Researcher: The target is the bacterial ribonuclease VapC.

Target sequence: MRYLLDTNIISDIAKPAPSESLLAWMGEQNDEDLFIASLTVAEIRRGVLQKPAGKRRNQLEAWFSGPEGPQELFAGRILSFDENAGLIWARLMAEGKSQGRPRSALDTIIAAVAEAHGCIVVTDNEKDFAGVTIINPLRASGHL

Starting minibinder: MESEEERERKRRIRKRFYFFFRIALLMDAPYEHFKALVRLYLRFLGSREDREDLLRKIGDSPELVRAAREVFAEE

Predicted structure:
């Protein structure tokens, strides 16, 4: 299966109570099955660039550019918002508006990239991805 | 002892956990959050070797090393 990680799933680790079910689920997946969007890499890069000069900024720069950073960790598995994904995005945005359920532009970029590449979206924001094929590893339903 | 499948699973969890430590640093997570992450790490990867591996990987971050050592001492 091809899984596209939503930005919210990645930021979930920064919450005070990190999800054990998310980490367990991630341990079950092969590297080849985990993807991120180029938008997610851009958001991580923006966060590093917004850090004030100092030791933590330097550490994050070295990490981002190094072998354990997102570009190397996901090499070959970073999916772009290209022309085809853009057309899918346009359809999803229009459908949401016509159904009285306007979609977030950023969430719809993730959904469009996932559809363009045959990925299941991994998210804890199920409502925001209504009508999109998703999995939510933070819900322990069926996993006592 | 451990099956090959279980060793592979632990390797994947370890790699992904280190990525998330860096995300937590990026987002300026409060100190108690780093201790929570270490406790979660130990629930999956609790051997003496796993503890030493964690310290090596976070060694450039004195705040994370302190959080890890505090949790290790809680036993």
């Amino acid at each position: 299966m091809r899984y596209l990680l939503d930005t919210n799933i990645i930021s979930d680790i920064a919450k005070p109570a990190p999800s054990e079910s998310l980490l367990a689920w991630m341990g079950e997946q092969n590297d080849e099955d985990l993807f991120i969007a180029s938008l997610t890499v851009a958001e991580i890069r923006r966060g590093v660039l917004q850090k004030p000069a100092g030791k933590r900024r330097n550490q994050l720069e070295a990490w981002f550019s190094g072998p354990e950073g997102p570009q190397e960790l996901f090499a070959g598995r970073i999916l772009s918002f290209d022309e085809n994904a853009g057309l899918i995005w346009a359809r999803l945005m229009a459908e949401g508006k016509s159904q009285g359920r306007p979609r977030s532009a950023l969430d719809t970029i993730i959904a469009a990239v996932a559809e363009a590449h045959g990925c299941i979206v991994v998210t804890d924001n199920e409502k925001d991805f209504a009508g999109v094929t998703i999995i939510n590893p933070l819900r322990a339903s069926g996993h006592l | 002892m451990e099956s090959e499948e279980e060793r592979e699973r632990k390797r994947r969890i370890r790699k992904r956990f280190y990525f998330f430590f860096r995300i937590a640093l990026l987002m300026d997570a409060p100190y108690e959050h780093f201790k929570a992450l270490v406790r979660l790490y130990l629930r999956f990867l609790g051997s003496r070797e796993d503890r030493e591996d964690l310290l090596r990987k976070i060694g450039d971050s004195p705040e994370l090393v302190r959080a890890a050592r505090e949790v290790f001492a809680e036993e």

Modeller: The structures and the changes in binding are all predictions, not measurements.

Researcher: What does Arg9→Asp + Asp28→Pro do to the binder?

Modeller: The modelled interface deteriorates sharply. Arg9, in helix 1, loses its salt bridge to target Glu28, and Asp28, in the following loop, loses its bridges to target Lys51 and Arg56. Asp9 might also repel that glutamate, but this step cannot separate the two replacements. The starting design remains the parent.

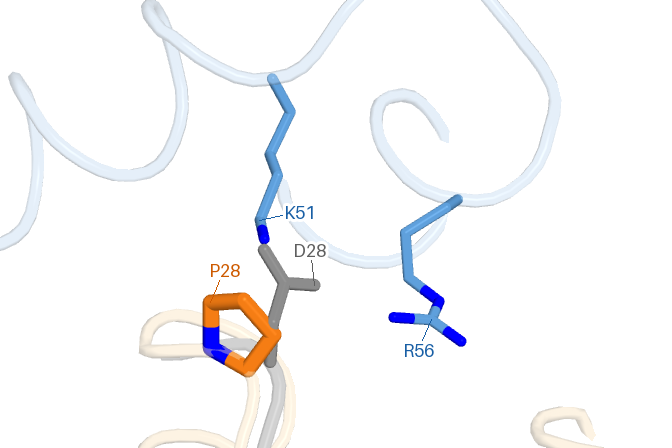
Asp28→Pro is shown with the old side chain in gray, the new one in orange, and target Lys51 and Arg56 in blue. Throughout, dashed lines are the polar contacts of just the one model drawn; the discussion ignores those that don't recur across predictions.

Researcher: And Arg9→Ile alone?

Modeller: The modelled interface holds level, so the parent stays. Ile9 rests against target Gly27 in place of the bridge to Glu28, suggesting that this charge pair is dispensable.

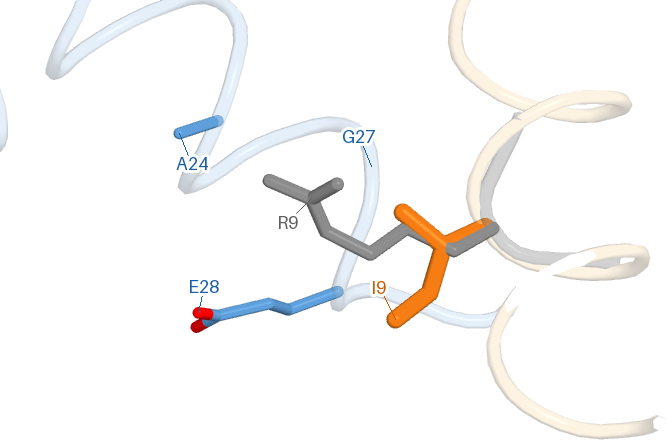
Arg9→Ile is shown with target Ala24, Gly27 and Glu28.

Researcher: What about Asp28→Glu in the loop?

Modeller: Little changes in the prediction, and it is not kept. The longer acid still pairs with target Lys51, though no longer with Arg56.

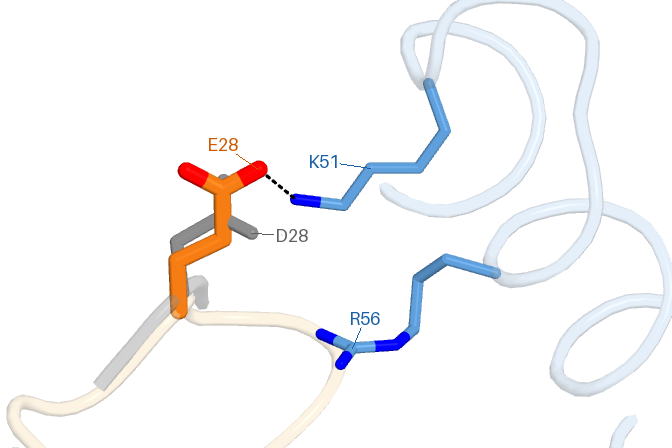
Asp28→Glu appears beside target Lys51 and Arg56.

Researcher: And removing that side chain, with Asp28→Gly?

Modeller: Again the modelled interface is about as good as the parent's, which stands. Both salt bridges go, while binder Leu25 comes against target Arg56. Such bridges may earn little because water competes for the charges.

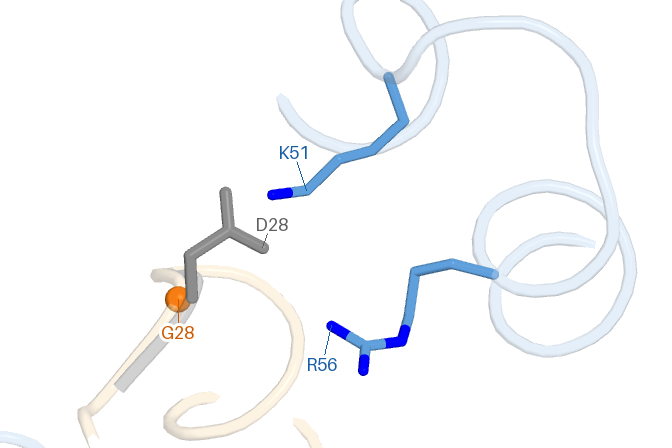
Asp28→Gly is drawn with target Lys51 and Arg56.

Researcher: How does Phe17→Asn in helix 1 fare?

Modeller: It brings a large deterioration in the modelled interface and is dropped. Phe17 lies against target Leu23, whereas the small, polar asparagine finds no lasting partner. Binder His33 also loses some contacts. The ring probably shields a hydrophobic patch, and may support the binder's own fold too.

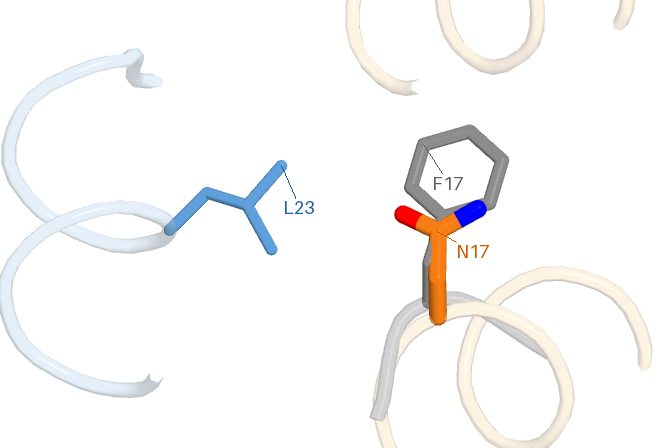
Phe17→Asn is shown next to target Leu23.

Researcher: What happens with Asp28→Pro by itself?

Modeller: The prediction hardly moves, and the parent is retained. Pro28 makes no stable contact with the target, yet is tolerated. That points to Asp9, alone or in combination, as the trouble in the first step. Since isoleucine is accepted there, a negative charge near target Glu28 is the likely cause.

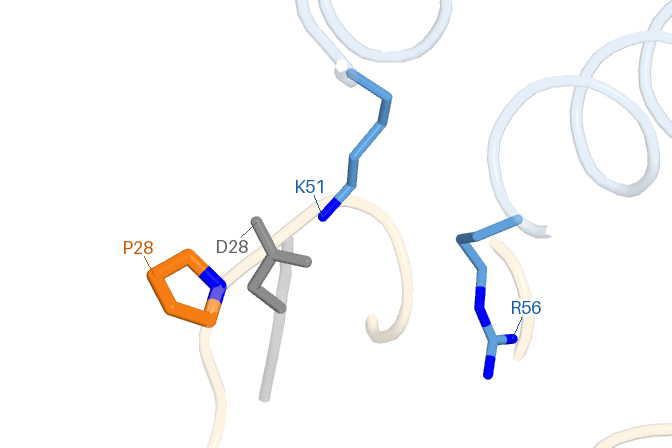
Asp28→Pro appears with target Lys51 and Arg56.

Researcher: And Ile23→Val, in helix 1?

Modeller: This leaves the modelled interface much the same and is not adopted. Valine, one carbon smaller, still touches target Ile10 but not Ile44. Binder Phe19 now reaches that residue, perhaps compensating.

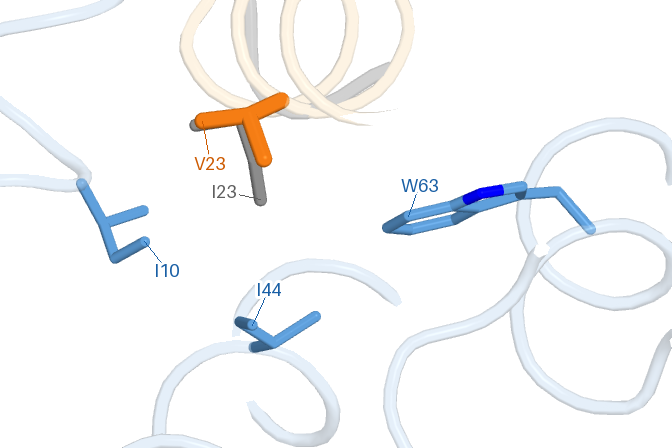
Ile23→Val is shown among target Ile10, Ile44 and Trp63.

Researcher: In helix 2, what does His33→Asp do?

Modeller: The modelled interface neither improves nor deteriorates, so histidine stays. His33 hydrogen-bonds to the backbone of target Ile13 and Lys15 and lies against Ala14, Lys15, Pro16 and Pro18. Asp33 keeps only Pro16. New contacts, from binder Phe20 to target Ser19 and Leu22 and from binder Ala36 to target Pro16, may offset the loss.

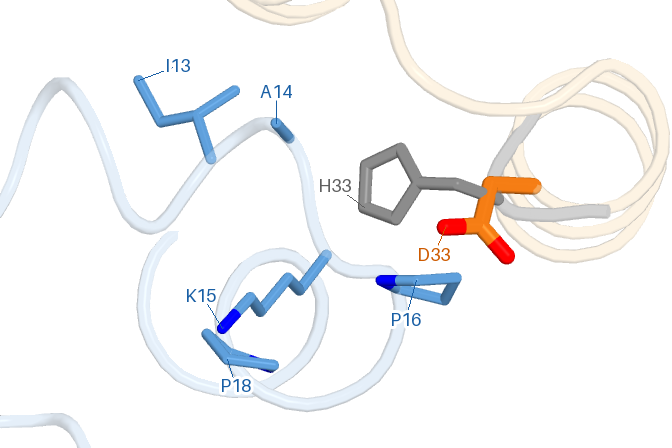
His33→Asp is drawn with target Ile13, Ala14, Lys15, Pro16 and Pro18.

Researcher: And His33→Tyr + Leu40→Pro, both in that helix?

Modeller: The modelled interface deteriorates, and neither is kept. Tyr33 touches only target Lys15, without the backbone hydrogen bonds. Pro40 retains target Leu23 but gives up Pro18 and Glu20. Proline lacks the amide hydrogen a helix needs, making it a plausible culprit, though its effect is not isolated.

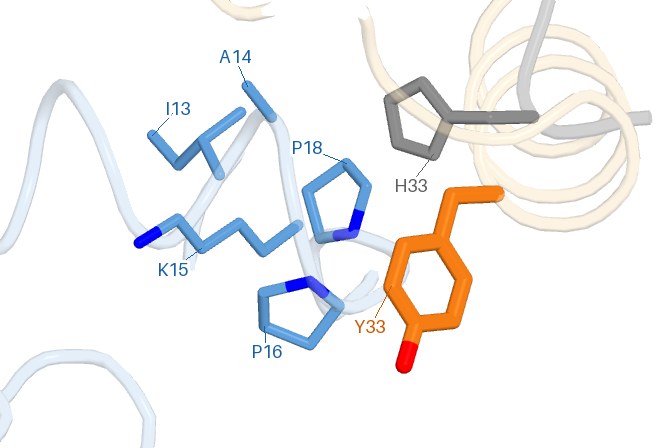
His33→Tyr is shown against target Ile13 through Pro16, and Pro18.

Researcher: What comes of Phe19→Leu in helix 1?

Modeller: No real change is predicted, and the parent stands. Leucine keeps target Trp63 and Leu73 while losing Pro70, and binder Arg11 gains a salt bridge to target Asp31. A smaller hydrophobic group seems adequate here.

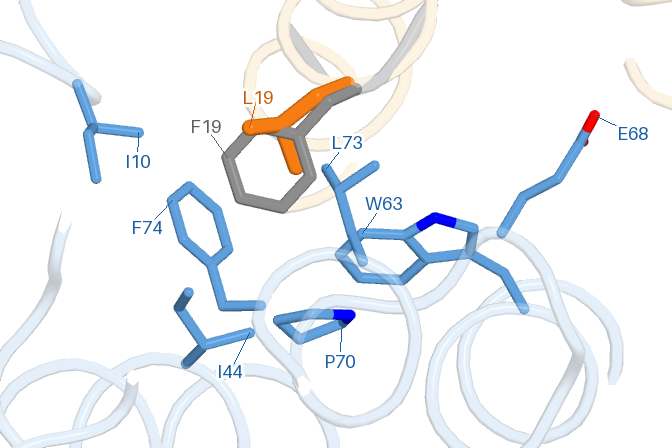
Phe19→Leu appears among target residues including Trp63, Pro70 and Leu73.

Researcher: And its neighbour, Phe20→Val?

Modeller: The modelled interface is steady, so Phe20 remains. The ring spans target Ile13, Leu23 and Met26, while valine reaches only Ile13. The contacts do not explain why that costs so little.

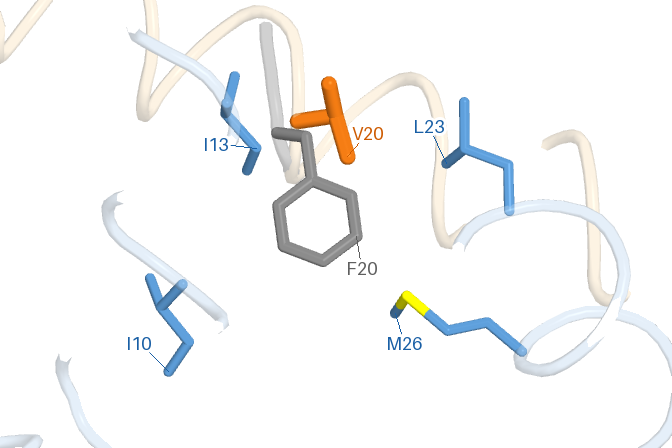
Phe20→Val is shown with target Ile10, Ile13, Leu23 and Met26.

Researcher: What about Phe44→Val in helix 2?

Modeller: It is also neutral in the prediction and goes no further. Valine loses the ring's contacts with target Glu20 and Ala24, while binder Leu25 meets target Arg56 and Leu60. This ring appears optional.

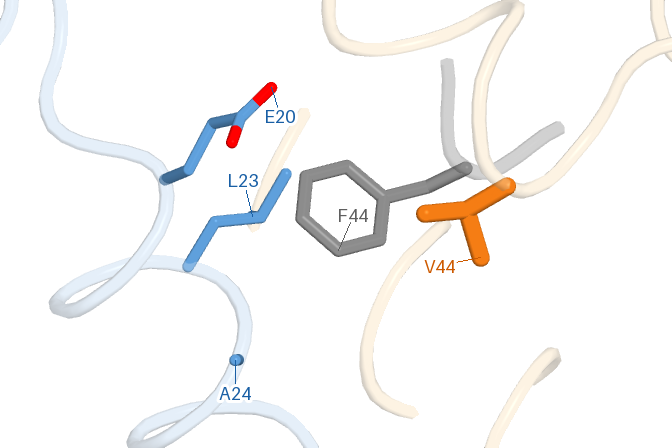
Phe44→Val is drawn beside target Glu20, Leu23 and Ala24.

Researcher: How does Arg43→Leu + Lys57→Arg turn out?

Modeller: The modelled interface stays comparable, and the parent is unchanged. In helix 2, Leu43 touches target Glu20 but cannot form arginine's salt bridge. In helix 3, Arg57 preserves the positive charge and the bridge to target Glu68.

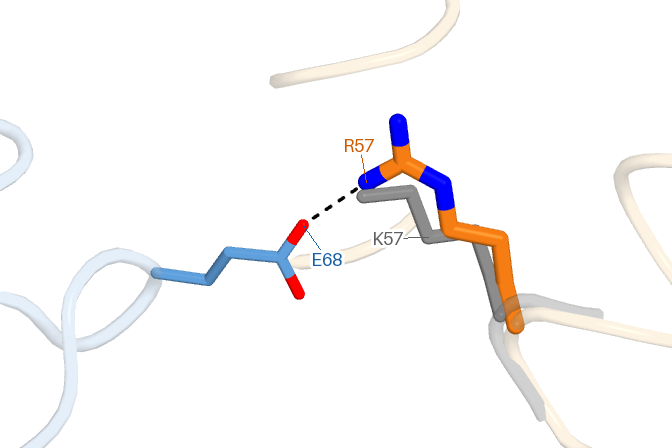
Lys57→Arg is shown with target Glu68.

Researcher: And Pro62→Trp, in helix 4?

Modeller: It makes no appreciable difference to the modelled interface and is set aside. Proline only grazes target Lys55, and tryptophan finds no consistent partner, so the added bulk probably lies outside the binding surface.

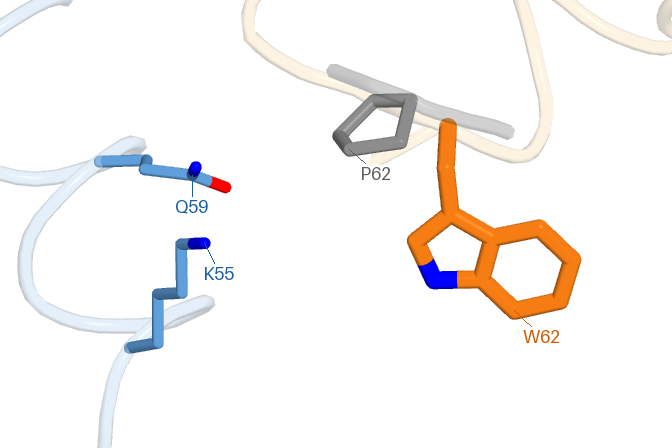
Pro62→Trp appears with target Lys55 and Gln59.

Researcher: Back in helix 1, what does Lys15→Phe do?

Modeller: The prediction is level with the parent's, so lysine stays. Lys15 bridges to target Asp31 and leans on Leu73, whereas the uncharged ring lies against target Glu68. Added packing elsewhere, including binder Ile23 on target Ile13, may balance the trade.

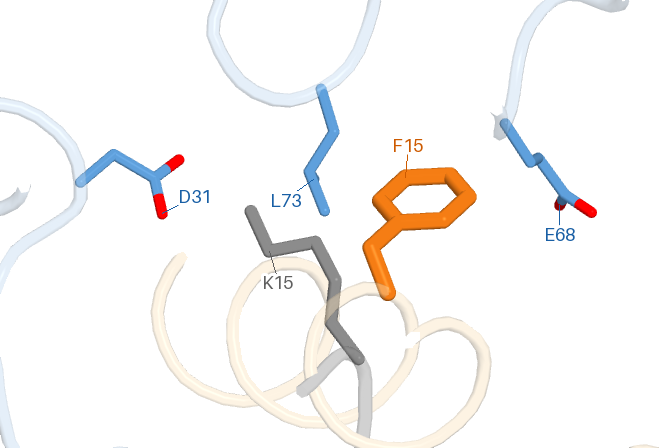
Lys15→Phe is shown with target Asp31, Glu68 and Leu73.

Researcher: And His33→Thr?

Modeller: The modelled interface improves, and this becomes the parent. Thr33 hydrogen-bonds to the backbone of target Ala14 and Lys15 and sits against both, giving up Ile13, Pro16 and Pro18. In helix 1, Tyr18, Phe19 and Ile23 gain target Glu68, Ile44 and Ile13 respectively, though Phe19 leaves Pro70. A compact hydroxyl-bearing side chain may let the binder settle better while retaining backbone bonds, which neither aspartate nor tyrosine makes.

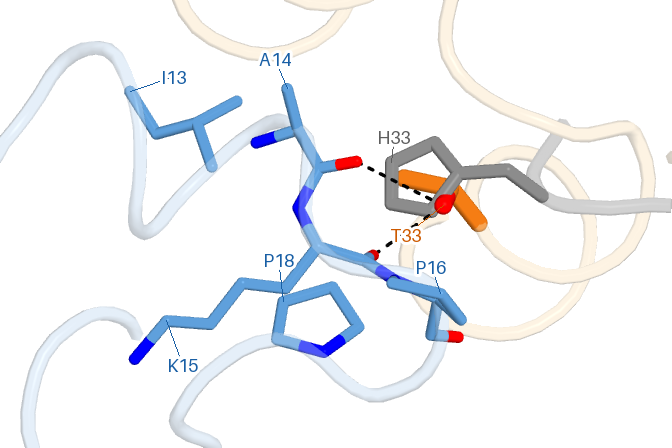
His33→Thr is drawn with target Ile13, Ala14, Lys15, Pro16 and Pro18.

Researcher: On that parent, what does Leu26→Lys do?

Modeller: The modelled interface deteriorates greatly, so leucine is retained. Late in helix 1, either residue contacts target Ile44, Gly47, Val48 and Leu60, with a backbone hydrogen bond to Lys51. Since the partners are identical, the likely cost is burying a charge in a hydrophobic pocket.

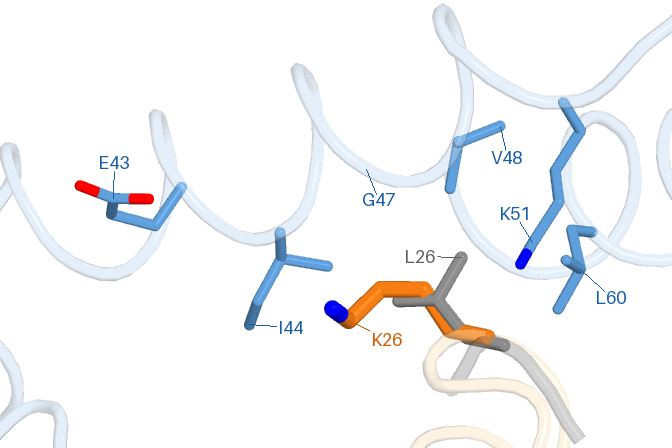
Leu26→Lys is shown among target Glu43, Ile44, Gly47, Val48, Lys51 and Leu60.

Researcher: What about Arg16→Trp + Tyr18→Phe, in the same helix?

Modeller: Together they improve the modelled interface, and both are carried forward. Arg16 hydrogen-bonds to the backbone of target Met26 and Gln29, bridges to Asp31 and touches Leu34. Trp16 instead nestles against target Met26, Leu34 and Phe74. Phe18 loses tyrosine's contact with target Glu68. Covering that hydrophobic patch with a broad ring plausibly outweighs the lost polar bonds, but neither replacement is seen alone, so the credit belongs to the pair.

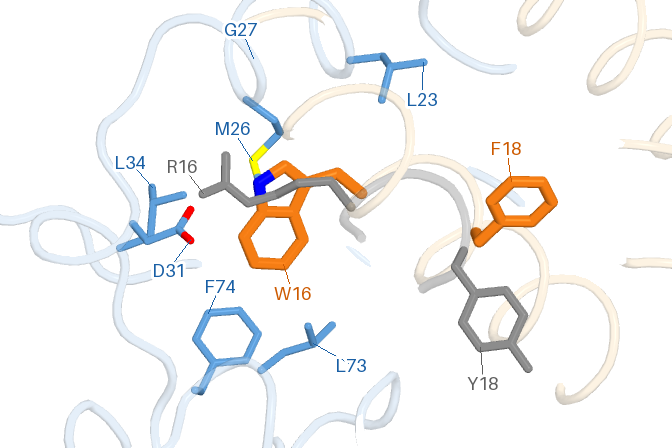
Arg16→Trp + Tyr18→Phe appears with target residues including Met26, Asp31, Leu34 and Phe74.

Researcher: And Leu37→Phe in helix 2?

Modeller: The modelled interface is essentially unchanged, and leucine stays. Both side chains touch target Ile13 and Pro18, so the ring finds nothing new. Elsewhere, binder Phe19 gains target Phe74, while binder Met27 loses target Ser11 and Ala14.

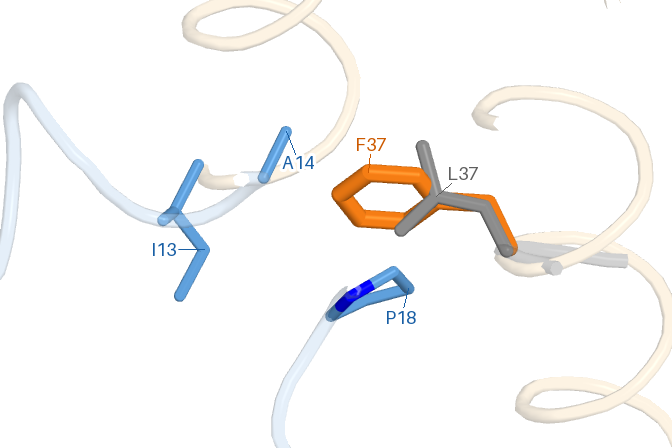
Leu37→Phe is shown beside target Ile13, Ala14 and Pro18.

Researcher: Which design is best overall?

Modeller: The one carrying Arg16→Trp + Tyr18→Phe + His33→Thr. Its modelled interface is greatly improved over the start and is predicted with confidence.

Final sequence: MESEEERERKRRIRKWFFFFFRIALLMDAPYETFKALVRLYLRFLGSREDREDLLRKIGDSPELVRAAREVFAEE

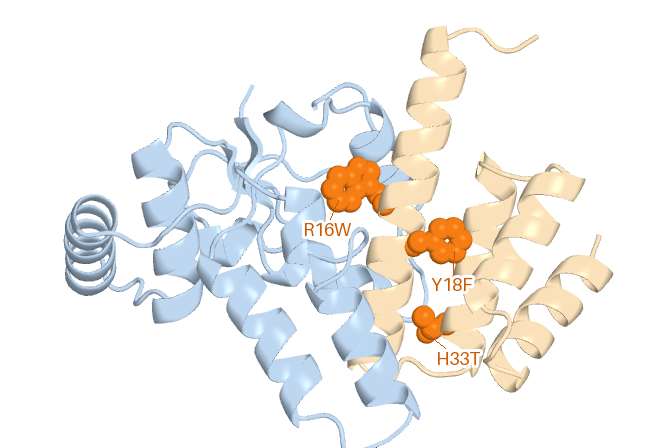
The whole final complex shows the target in pale blue and the binder in pale orange, with side chains that differ from the start as orange spheres.

Researcher: What does this target want from a binder?

Modeller: The predictions favor a hydrophobic face along helix 1. Binder Phe17 covers target Leu23, and binder Leu26 fills the pocket lined by target Ile44, Val48 and Leu60. Binder Trp16, favored together with Phe18, covers target Met26, Leu34 and Phe74. Positions 19, 20 and 23 complete that face, and each individually accepts a smaller hydrophobic residue.

In helix 2, they favor threonine at 33 beside target Ala14, although its backbone hydrogen bonds do not persist in the final model. Binder Leu37 and Leu40 extend the nonpolar surface. The salt bridges from binder positions 9, 15, 28 and 43 each appear replaceable.

The predictions argue against lysine at 26 and asparagine at 17 and, less certainly, against an acid at 9 or a proline within helix 2.